Nanobody mutations against ribosomal protein bS16

The target is small ribosomal subunit protein bS16 from the PVC group.

Target sequence: MVRIRLKRVGGKNEPRFRLVVADIRHQRDGNFIEEVGSYNPVKNERNIRMDRIEYWLSKGAKPSETVQSMINYARKQAGKTDAAAVQPKAEAEKKEEKKEEKKS

Starting nanobody, numbered sequentially along the chain: ELQLVESGGGLVQAGGSLTVSCAASGSGIYILLMGWSRQAPGKERELVAEIWMDGYIDYADTVKGRFTISRDNAKNTLYLQMNSLKPEDTAMYYCAAHAVPDDEDEFYRYWGQGTQVTVSG

Predicted structure:
Amino acid sequence: MVRIRLKRVGGKNEPRFRLVVADIRHQRDGNFIEEVGSYNPVKNERNIRMDRIEYWLSKGAKPSETVQSMINYARKQAGKTDAAAVQPKAEAEKKEEKKEEKKS
Amino acid sequence: ELQLVESGGGLVQAGGSLTVSCAASGSGIYILLMGWSRQAPGKERELVAEIWMDGYIDYADTVKGRFTISRDNAKNTLYLQMNSLKPEDTAMYYCAAHAVPDDEDEFYRYWGQGTQVTVSG
């Protein structure tokens, strides 16, 4: 089974994350098939490689709920870039949710 | 361990307003995002709003312009201000967080117990 998950790579005081595609059968030392994005909340940087994510989704990869939230964000940015070219600054932003359940 | 406790639910008339809150407590864990989901009887749980660590906010289309999510970082408390309430907003409202313990590299989703919001016409 191939999954897309968010992996923490930064330290306690400098949180950094990577979106990775991993095969459940080859889980070794944090190895993964492909890195398909990154997120640095300190610098407000989201690098989401949607072409690679869409490819893996088409191959049946299962995104975690956290990753689904990042996918929803990226799809909304791609779909709304032209419609919201220049707007007054506002505190309210919009993004579809993504959730991950690990209790099972 | 992260604990989420909702409060502020209740009965309100259609057109009214209500604020629900979620107190988060715990140590040794990094919270990436928090949000509100709701579940009405006989329906699937749906996302209402989420707020990310960097301040990015997203709303479900069904609540845009009526609901406002906010977070008080000093009190580690999440709020959802609901205005112009409708009977179809009646649901159990759950606080959720996506977080990673300090000694792990995988995110988990944490849920509160929920707080009931009932909107009567």

All structures and effects on binding here are computed predictions, not measurements.

Step 1. Phe107, in the binder's CDR3, rests against target strand residues Leu6 and Phe17. In which direction is Phe107Tyr predicted to shift affinity? Result: Downward; predicted affinity drops, and the starting design remains the parent sequence. The variant cannot be placed reliably on the target. One possible reason is that the added hydroxyl makes the side chain too long and polar for this hydrophobic patch.

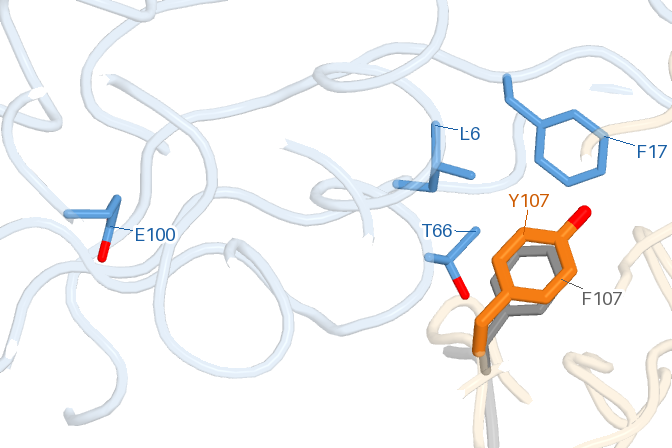
Phe107Tyr with target Leu6, Phe17, Thr66 and Glu100, showing the old side chain in gray, the new in orange and target residues in blue. Here and below, any dashes link polar atoms that lie close in one sampled model; only those that persist from model to model count as bonds in the text.

Step 2. The binder's CDR3 residue Tyr108 has no consistent partner on the target. Claim: Tyr108Trp is predicted to bind better than the parent sequence. Agree or disagree? Result: Disagree; it is modelled as about equal and is not kept. The binder settles differently, but tryptophan also finds no lasting contact, which probably explains the tie.

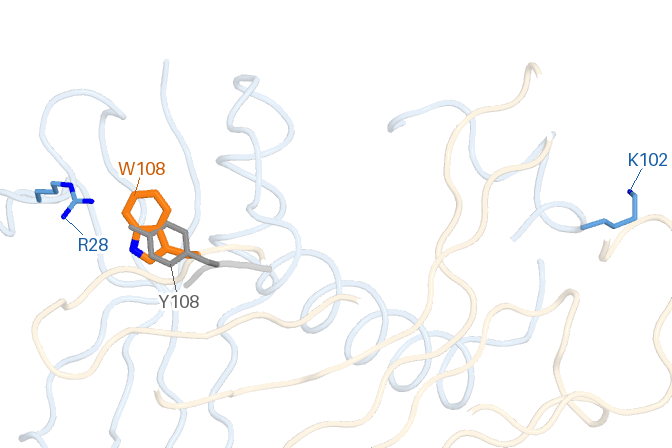
Tyr108Trp with target Arg28 and Lys102.

Step 3. Glu106 in the binder's CDR3 forms a salt bridge with target Arg5. If the parent sequence acquires Glu106Asp, which way would predicted binding move? Result: Probably nowhere, so glutamate stays. The binder repositions and aspartate still pairs with target Arg5, suggesting that the shorter acid suffices in this setting.

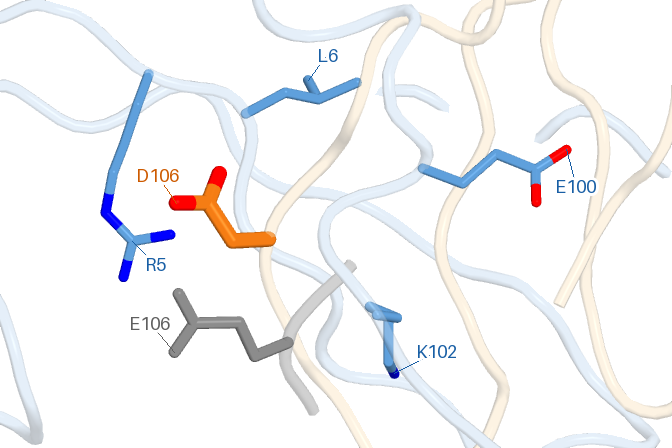
Glu106Asp with target Arg5, Leu6, Glu100 and Lys102.

Step 4. Ile57 in the binder's CDR2 makes no persistent contact with the target. How is Ile57Glu expected to shift affinity? Result: In neither direction; predicted affinity is essentially unchanged, and isoleucine stays. Although the docking changes, glutamate gains no regular partner, so its charge seems to contribute little.

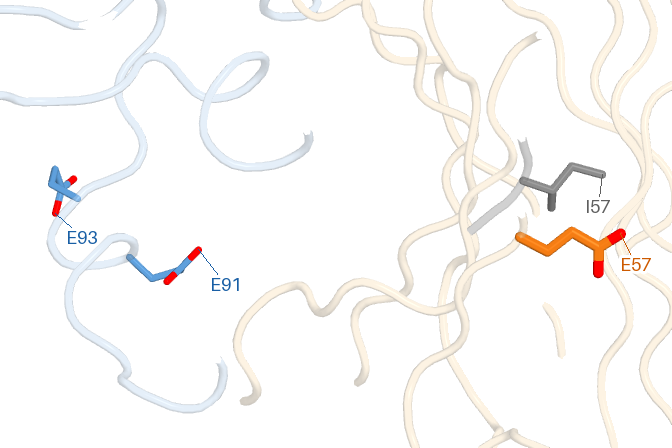
Ile57Glu with target Glu91 and Glu93.

Step 5. The binder's CDR2 residue Tyr59 only grazes target Lys76. Claim: Tyr59Phe improves predicted binding. Agree or disagree? Result: Disagree; it comes out about equal and is set aside. The binder moves, the glancing contact fades, and binder Pro101 gains a backbone hydrogen bond to target Arg8. The tyrosine hydroxyl appears dispensable.

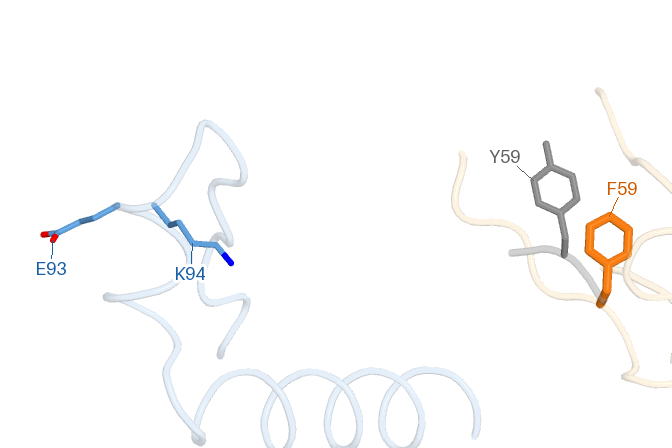
Tyr59Phe with target Glu93 and Lys94.

Step 6. Met53 in the binder's CDR2 does not reliably meet the target. With Met53Phe, where would modelled binding go? Result: It stays flat, and methionine is retained. In an adjusted pose the ring just brushes target Pro41, probably burying too little surface to matter.

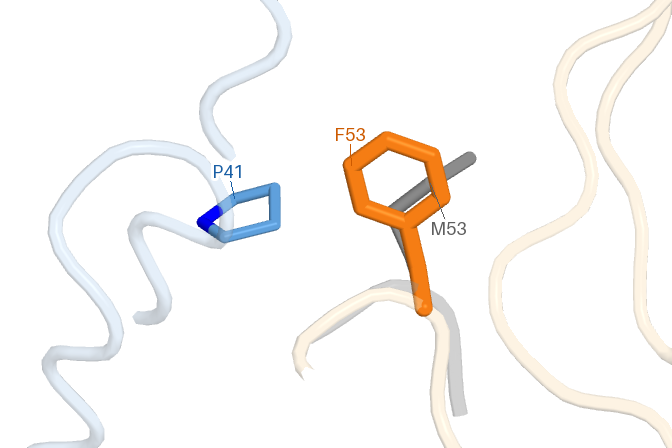
Met53Phe with target Pro41.

Step 7. Glu50 in the binder's CDR2 lightly contacts Ser69 on a target helix. In which direction does Glu50Lys shift predicted affinity? Result: Downward, so glutamate stays. No dependable complex emerges, leaving the cause uncertain. A longer, positive side chain may suit this position poorly, given the many basic residues on the target's binding face.

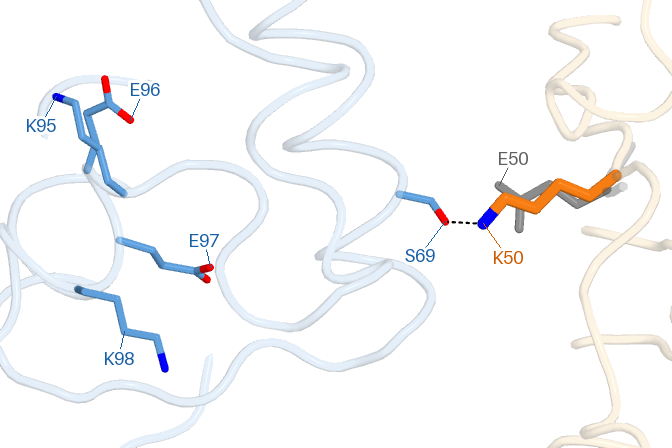
Glu50Lys with target Ser69, Lys95, Glu96, Glu97 and Lys98.

Step 8. The binder's Phe107 lies against target Leu6 and Phe17. Claim: Phe107Pro is predicted to bind better than the parent sequence. Agree or disagree? Result: Agree; modelled binding is far better, and this variant becomes the parent sequence. Proline keeps both contacts and adds target Thr66. As the binder reseats, its Leu32 trades target Tyr39 for Phe17, which binder Tyr30 releases. Binder Pro101 gains a backbone hydrogen bond to target Arg8, and binder Glu106 settles against target Arg5. A compact nonpolar residue plausibly lets CDR3 fit the target's strands more closely than either aromatic ring allows.

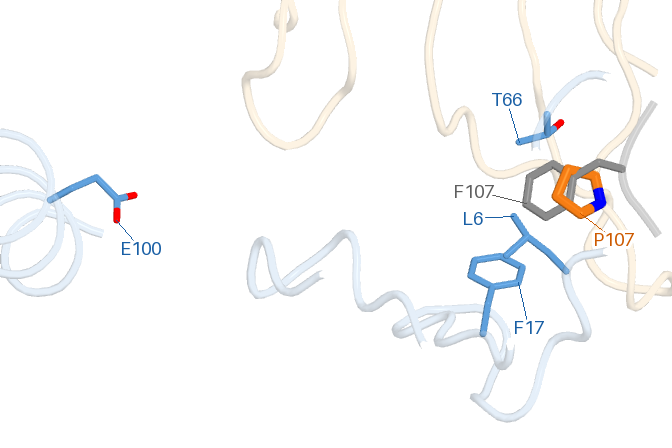
Phe107Pro with target Leu6, Phe17, Thr66 and Glu100.

Step 9. Tyr30 in the binder's CDR1 leans on target Pro15 and Pro41. If the parent sequence acquires Tyr30Leu, which way would predicted binding move? Result: Probably nowhere, and tyrosine stays. Leucine contacts target Pro15 and Phe17. Binder Asp105 now lies against target Arg8, but binder Pro101, Asp102 and Glu104 lose their backbone hydrogen bonds to that arginine. Gains and losses may cancel.

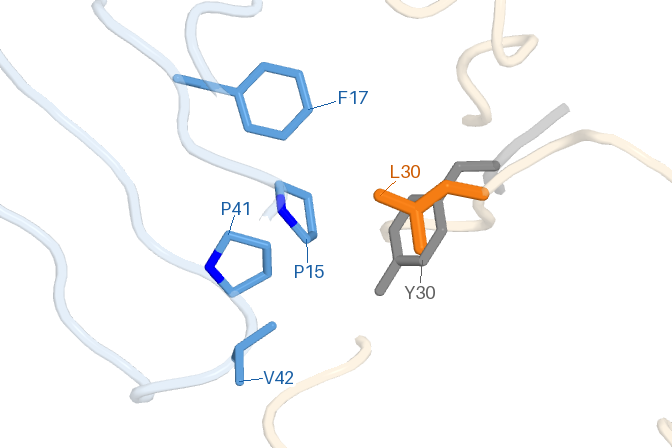
Tyr30Leu with target Pro15, Phe17, Pro41 and Val42.

Step 10. The binder's Glu106 now lies along target Arg5 and forms salt bridges with both it and target Arg3. How is Glu106Asp expected to shift affinity in this background? Result: Downward; predicted affinity drops, and glutamate stays. The binder moves, and aspartate still touches target Arg5 but loses both bridges, while binder His98 gains a hydrogen bond to the backbone of target Thr66. Unlike in step 3, the reseated loop seems to need glutamate's extra reach.

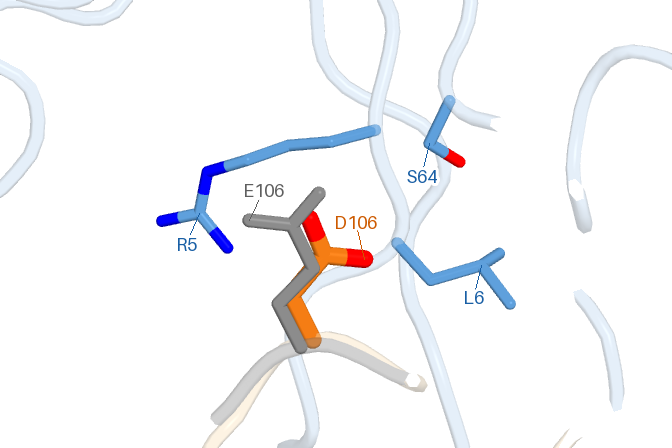
Glu106Asp with target Arg5, Leu6 and Ser64, the old binder overlaid on the new pose.

Step 11. Tyr56 in the binder's CDR2 sits against target Arg46 and Tyr73. Claim: Tyr56Pro improves predicted binding. Agree or disagree? Result: Agree; it is modelled to bind better and is carried forward. Proline keeps only target Tyr73, and binder His98 gains a hydrogen bond to the backbone of target Thr66. The contacts alone do not explain the gain; proline may steady the CDR2 turn or relieve crowding.

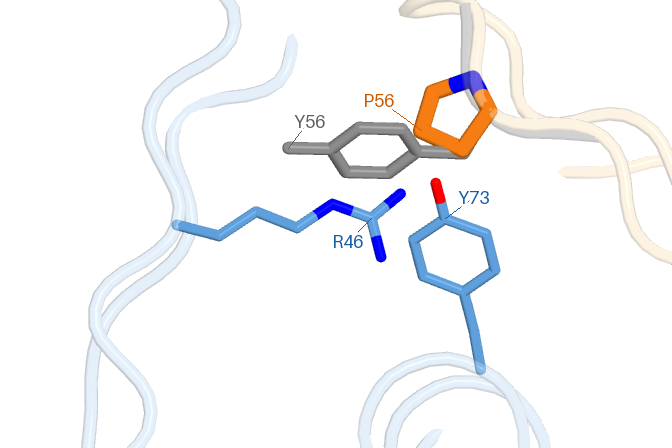
Tyr56Pro with target Arg46 and Tyr73, the old binder overlaid on the new pose.

Step 12. Asp54 in the binder's CDR2 touches target Tyr39 and Asn44, hydrogen bonds to that tyrosine, and forms a salt bridge with target Arg46. With Asp54Tyr, where would modelled binding go? Result: Upward, most likely, and the mutation joins the parent sequence. Tyrosine instead covers target Pro41 and Val42, with a backbone hydrogen bond to target Asn44. Burying this nonpolar helical patch may be worth more than the lost polar pairings, which must compete with water.

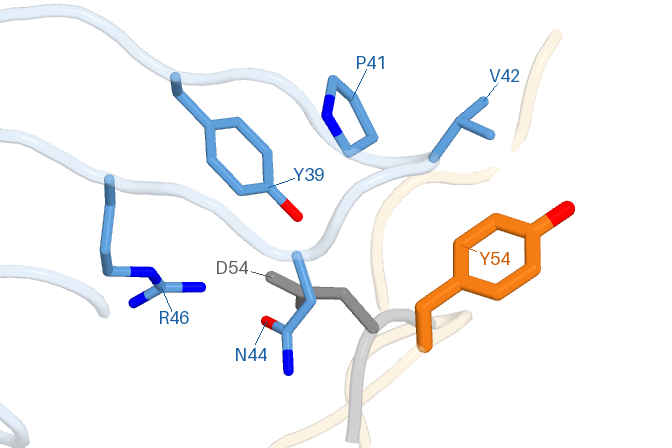
Asp54Tyr with target Tyr39, Pro41, Val42, Asn44 and Arg46.

Step 13. Leu32 in the binder's CDR1 nestles against target Phe17 and Pro41. In which direction does Leu32Ser shift predicted affinity? Result: Sharply downward, so leucine stays. The variant has no trustworthy docked arrangement. Small, polar serine probably leaves a gap where leucine shields the target's hydrophobic surface from water.

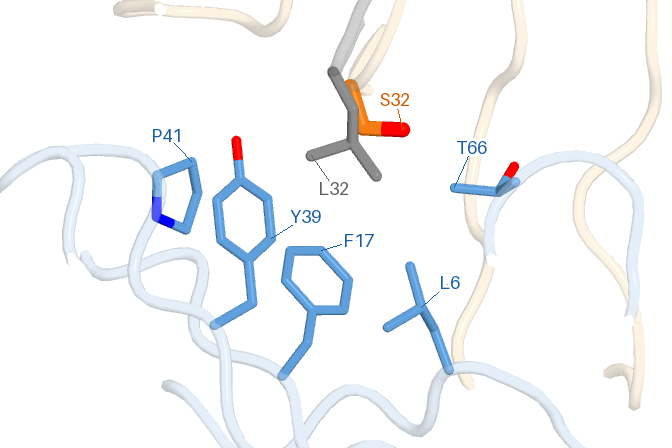
Leu32Ser with target Leu6, Phe17, Tyr39, Pro41 and Thr66.

Step 14. The binder's Pro107 contacts target Leu6, Phe17 and Thr66. Claim: Pro107Val is predicted to bind better than the parent sequence. Agree or disagree? Result: Disagree; it is modelled as about equal, and proline stays. Valine keeps the same partners while other contacts reshuffle, with binder Leu32, for example, moving from target Pro41 to Tyr39. This suggests that small size and nonpolar character matter more here than proline's rigid backbone.

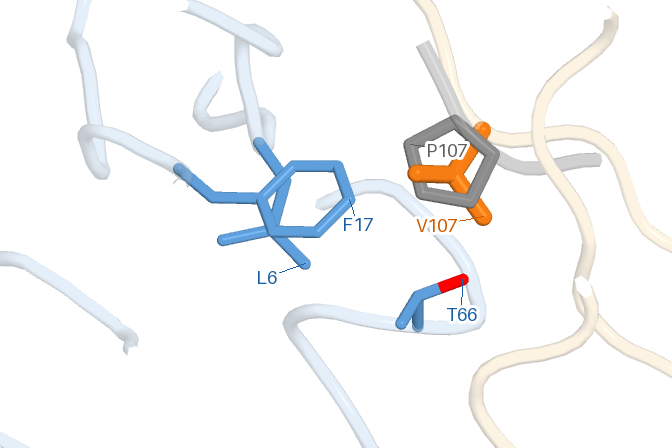
Pro107Val with target Leu6, Phe17 and Thr66.

Step 15. Gly55 in the binder's CDR2 skims target Asn44 and Arg46. If the parent sequence acquires Gly55Thr, which way would predicted binding move? Result: Downward, most likely, and glycine stays. Threonine hydrogen bonds to target Asn44, and binder Pro56 reaches target Arg46. However, binder Tyr54 loses its backbone hydrogen bond to target Asn44, and binder Trp52 leaves target Ser69. The turn may need a backbone shape that glycine adopts more easily than branched threonine.

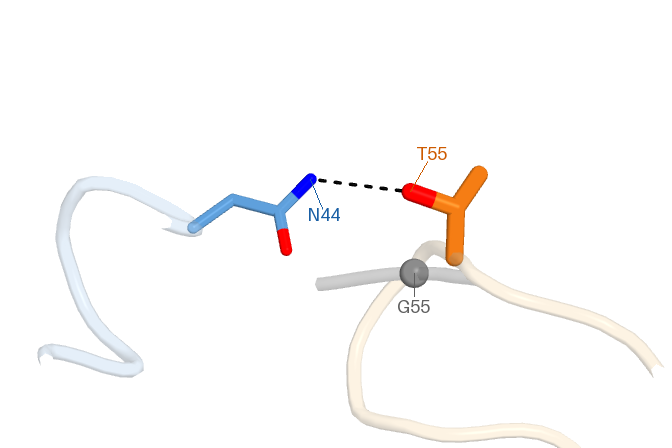
Gly55Thr with target Asn44.

Step 16. The binder's Tyr30 still rests on target Pro15 and Pro41. How is Tyr30Trp expected to shift affinity? Result: In neither direction; predicted affinity is about the same, and tyrosine stays. Tryptophan contacts target Asn13, Pro15 and Val42 and hydrogen bonds to the backbone of target Lys12. Among other rearrangements, binder Tyr54 leaves target Pro41, and binder Glu104 loses its backbone hydrogen bond to target Arg8, perhaps offsetting those gains.

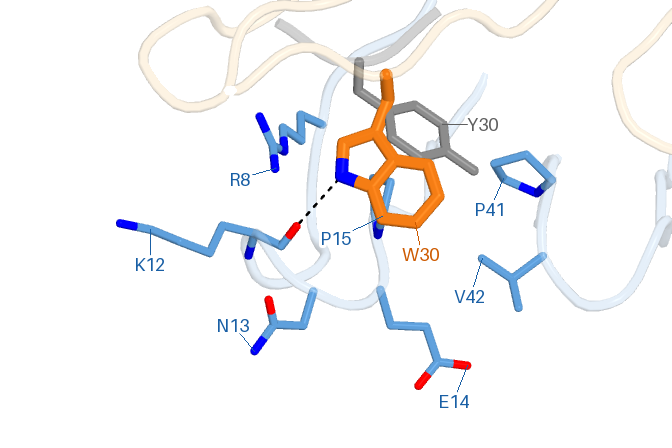
Tyr30Trp with target Arg8, Lys12, Asn13, Glu14, Pro15, Pro41 and Val42.

The best design overall carries Asp54Tyr, Tyr56Pro and Phe107Pro and is predicted to bind far better than the start.

Final sequence: ELQLVESGGGLVQAGGSLTVSCAASGSGIYILLMGWSRQAPGKERELVAEIWMYGPIDYADTVKGRFTISRDNAKNTLYLQMNSLKPEDTAMYYCAAHAVPDDEDEPYRYWGQGTQVTVSG

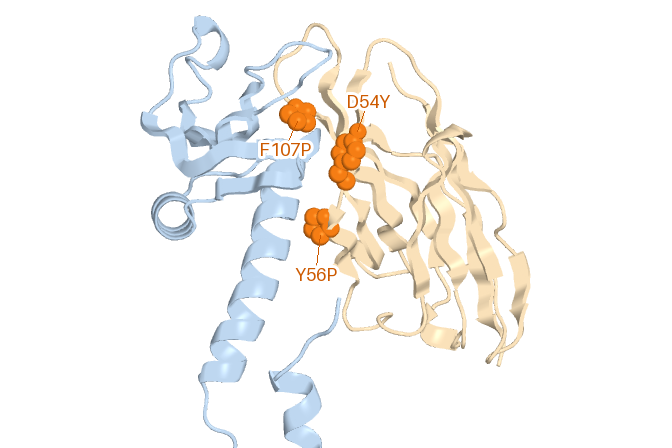
The whole final complex, with the target pale blue, the binder pale orange and side chains that differ from the start as orange spheres.

What does this target want from a binder? The predictions favor well-fitted nonpolar cover for target Leu6, Phe17 and Pro41. On the binder, that means compact proline or valine at 107 and leucine at 32, supported by Val100, while position 30 accepts tyrosine, leucine or tryptophan. In CDR2 they favor Tyr54 over target Pro41 and Val42, glycine at 55, and Pro56 against target Tyr73, alongside the broad contacts of binder Trp52, which no step varies.

Around this core, the modelled binder meets basic residues with acids: Asp105 pairs with target Arg5, Glu106 with target Arg3 and Arg5, and Asp58 with target Lys76. The CDR3 backbone also hydrogen bonds to target Arg8. The predictions argue against a binder with phenylalanine or tyrosine at 107, serine at 32, lysine at 50, threonine at 55 or, once Pro107 is present, aspartate at 106. The swaps tried at peripheral binder positions 53, 57, 59 and 108 make little predicted difference.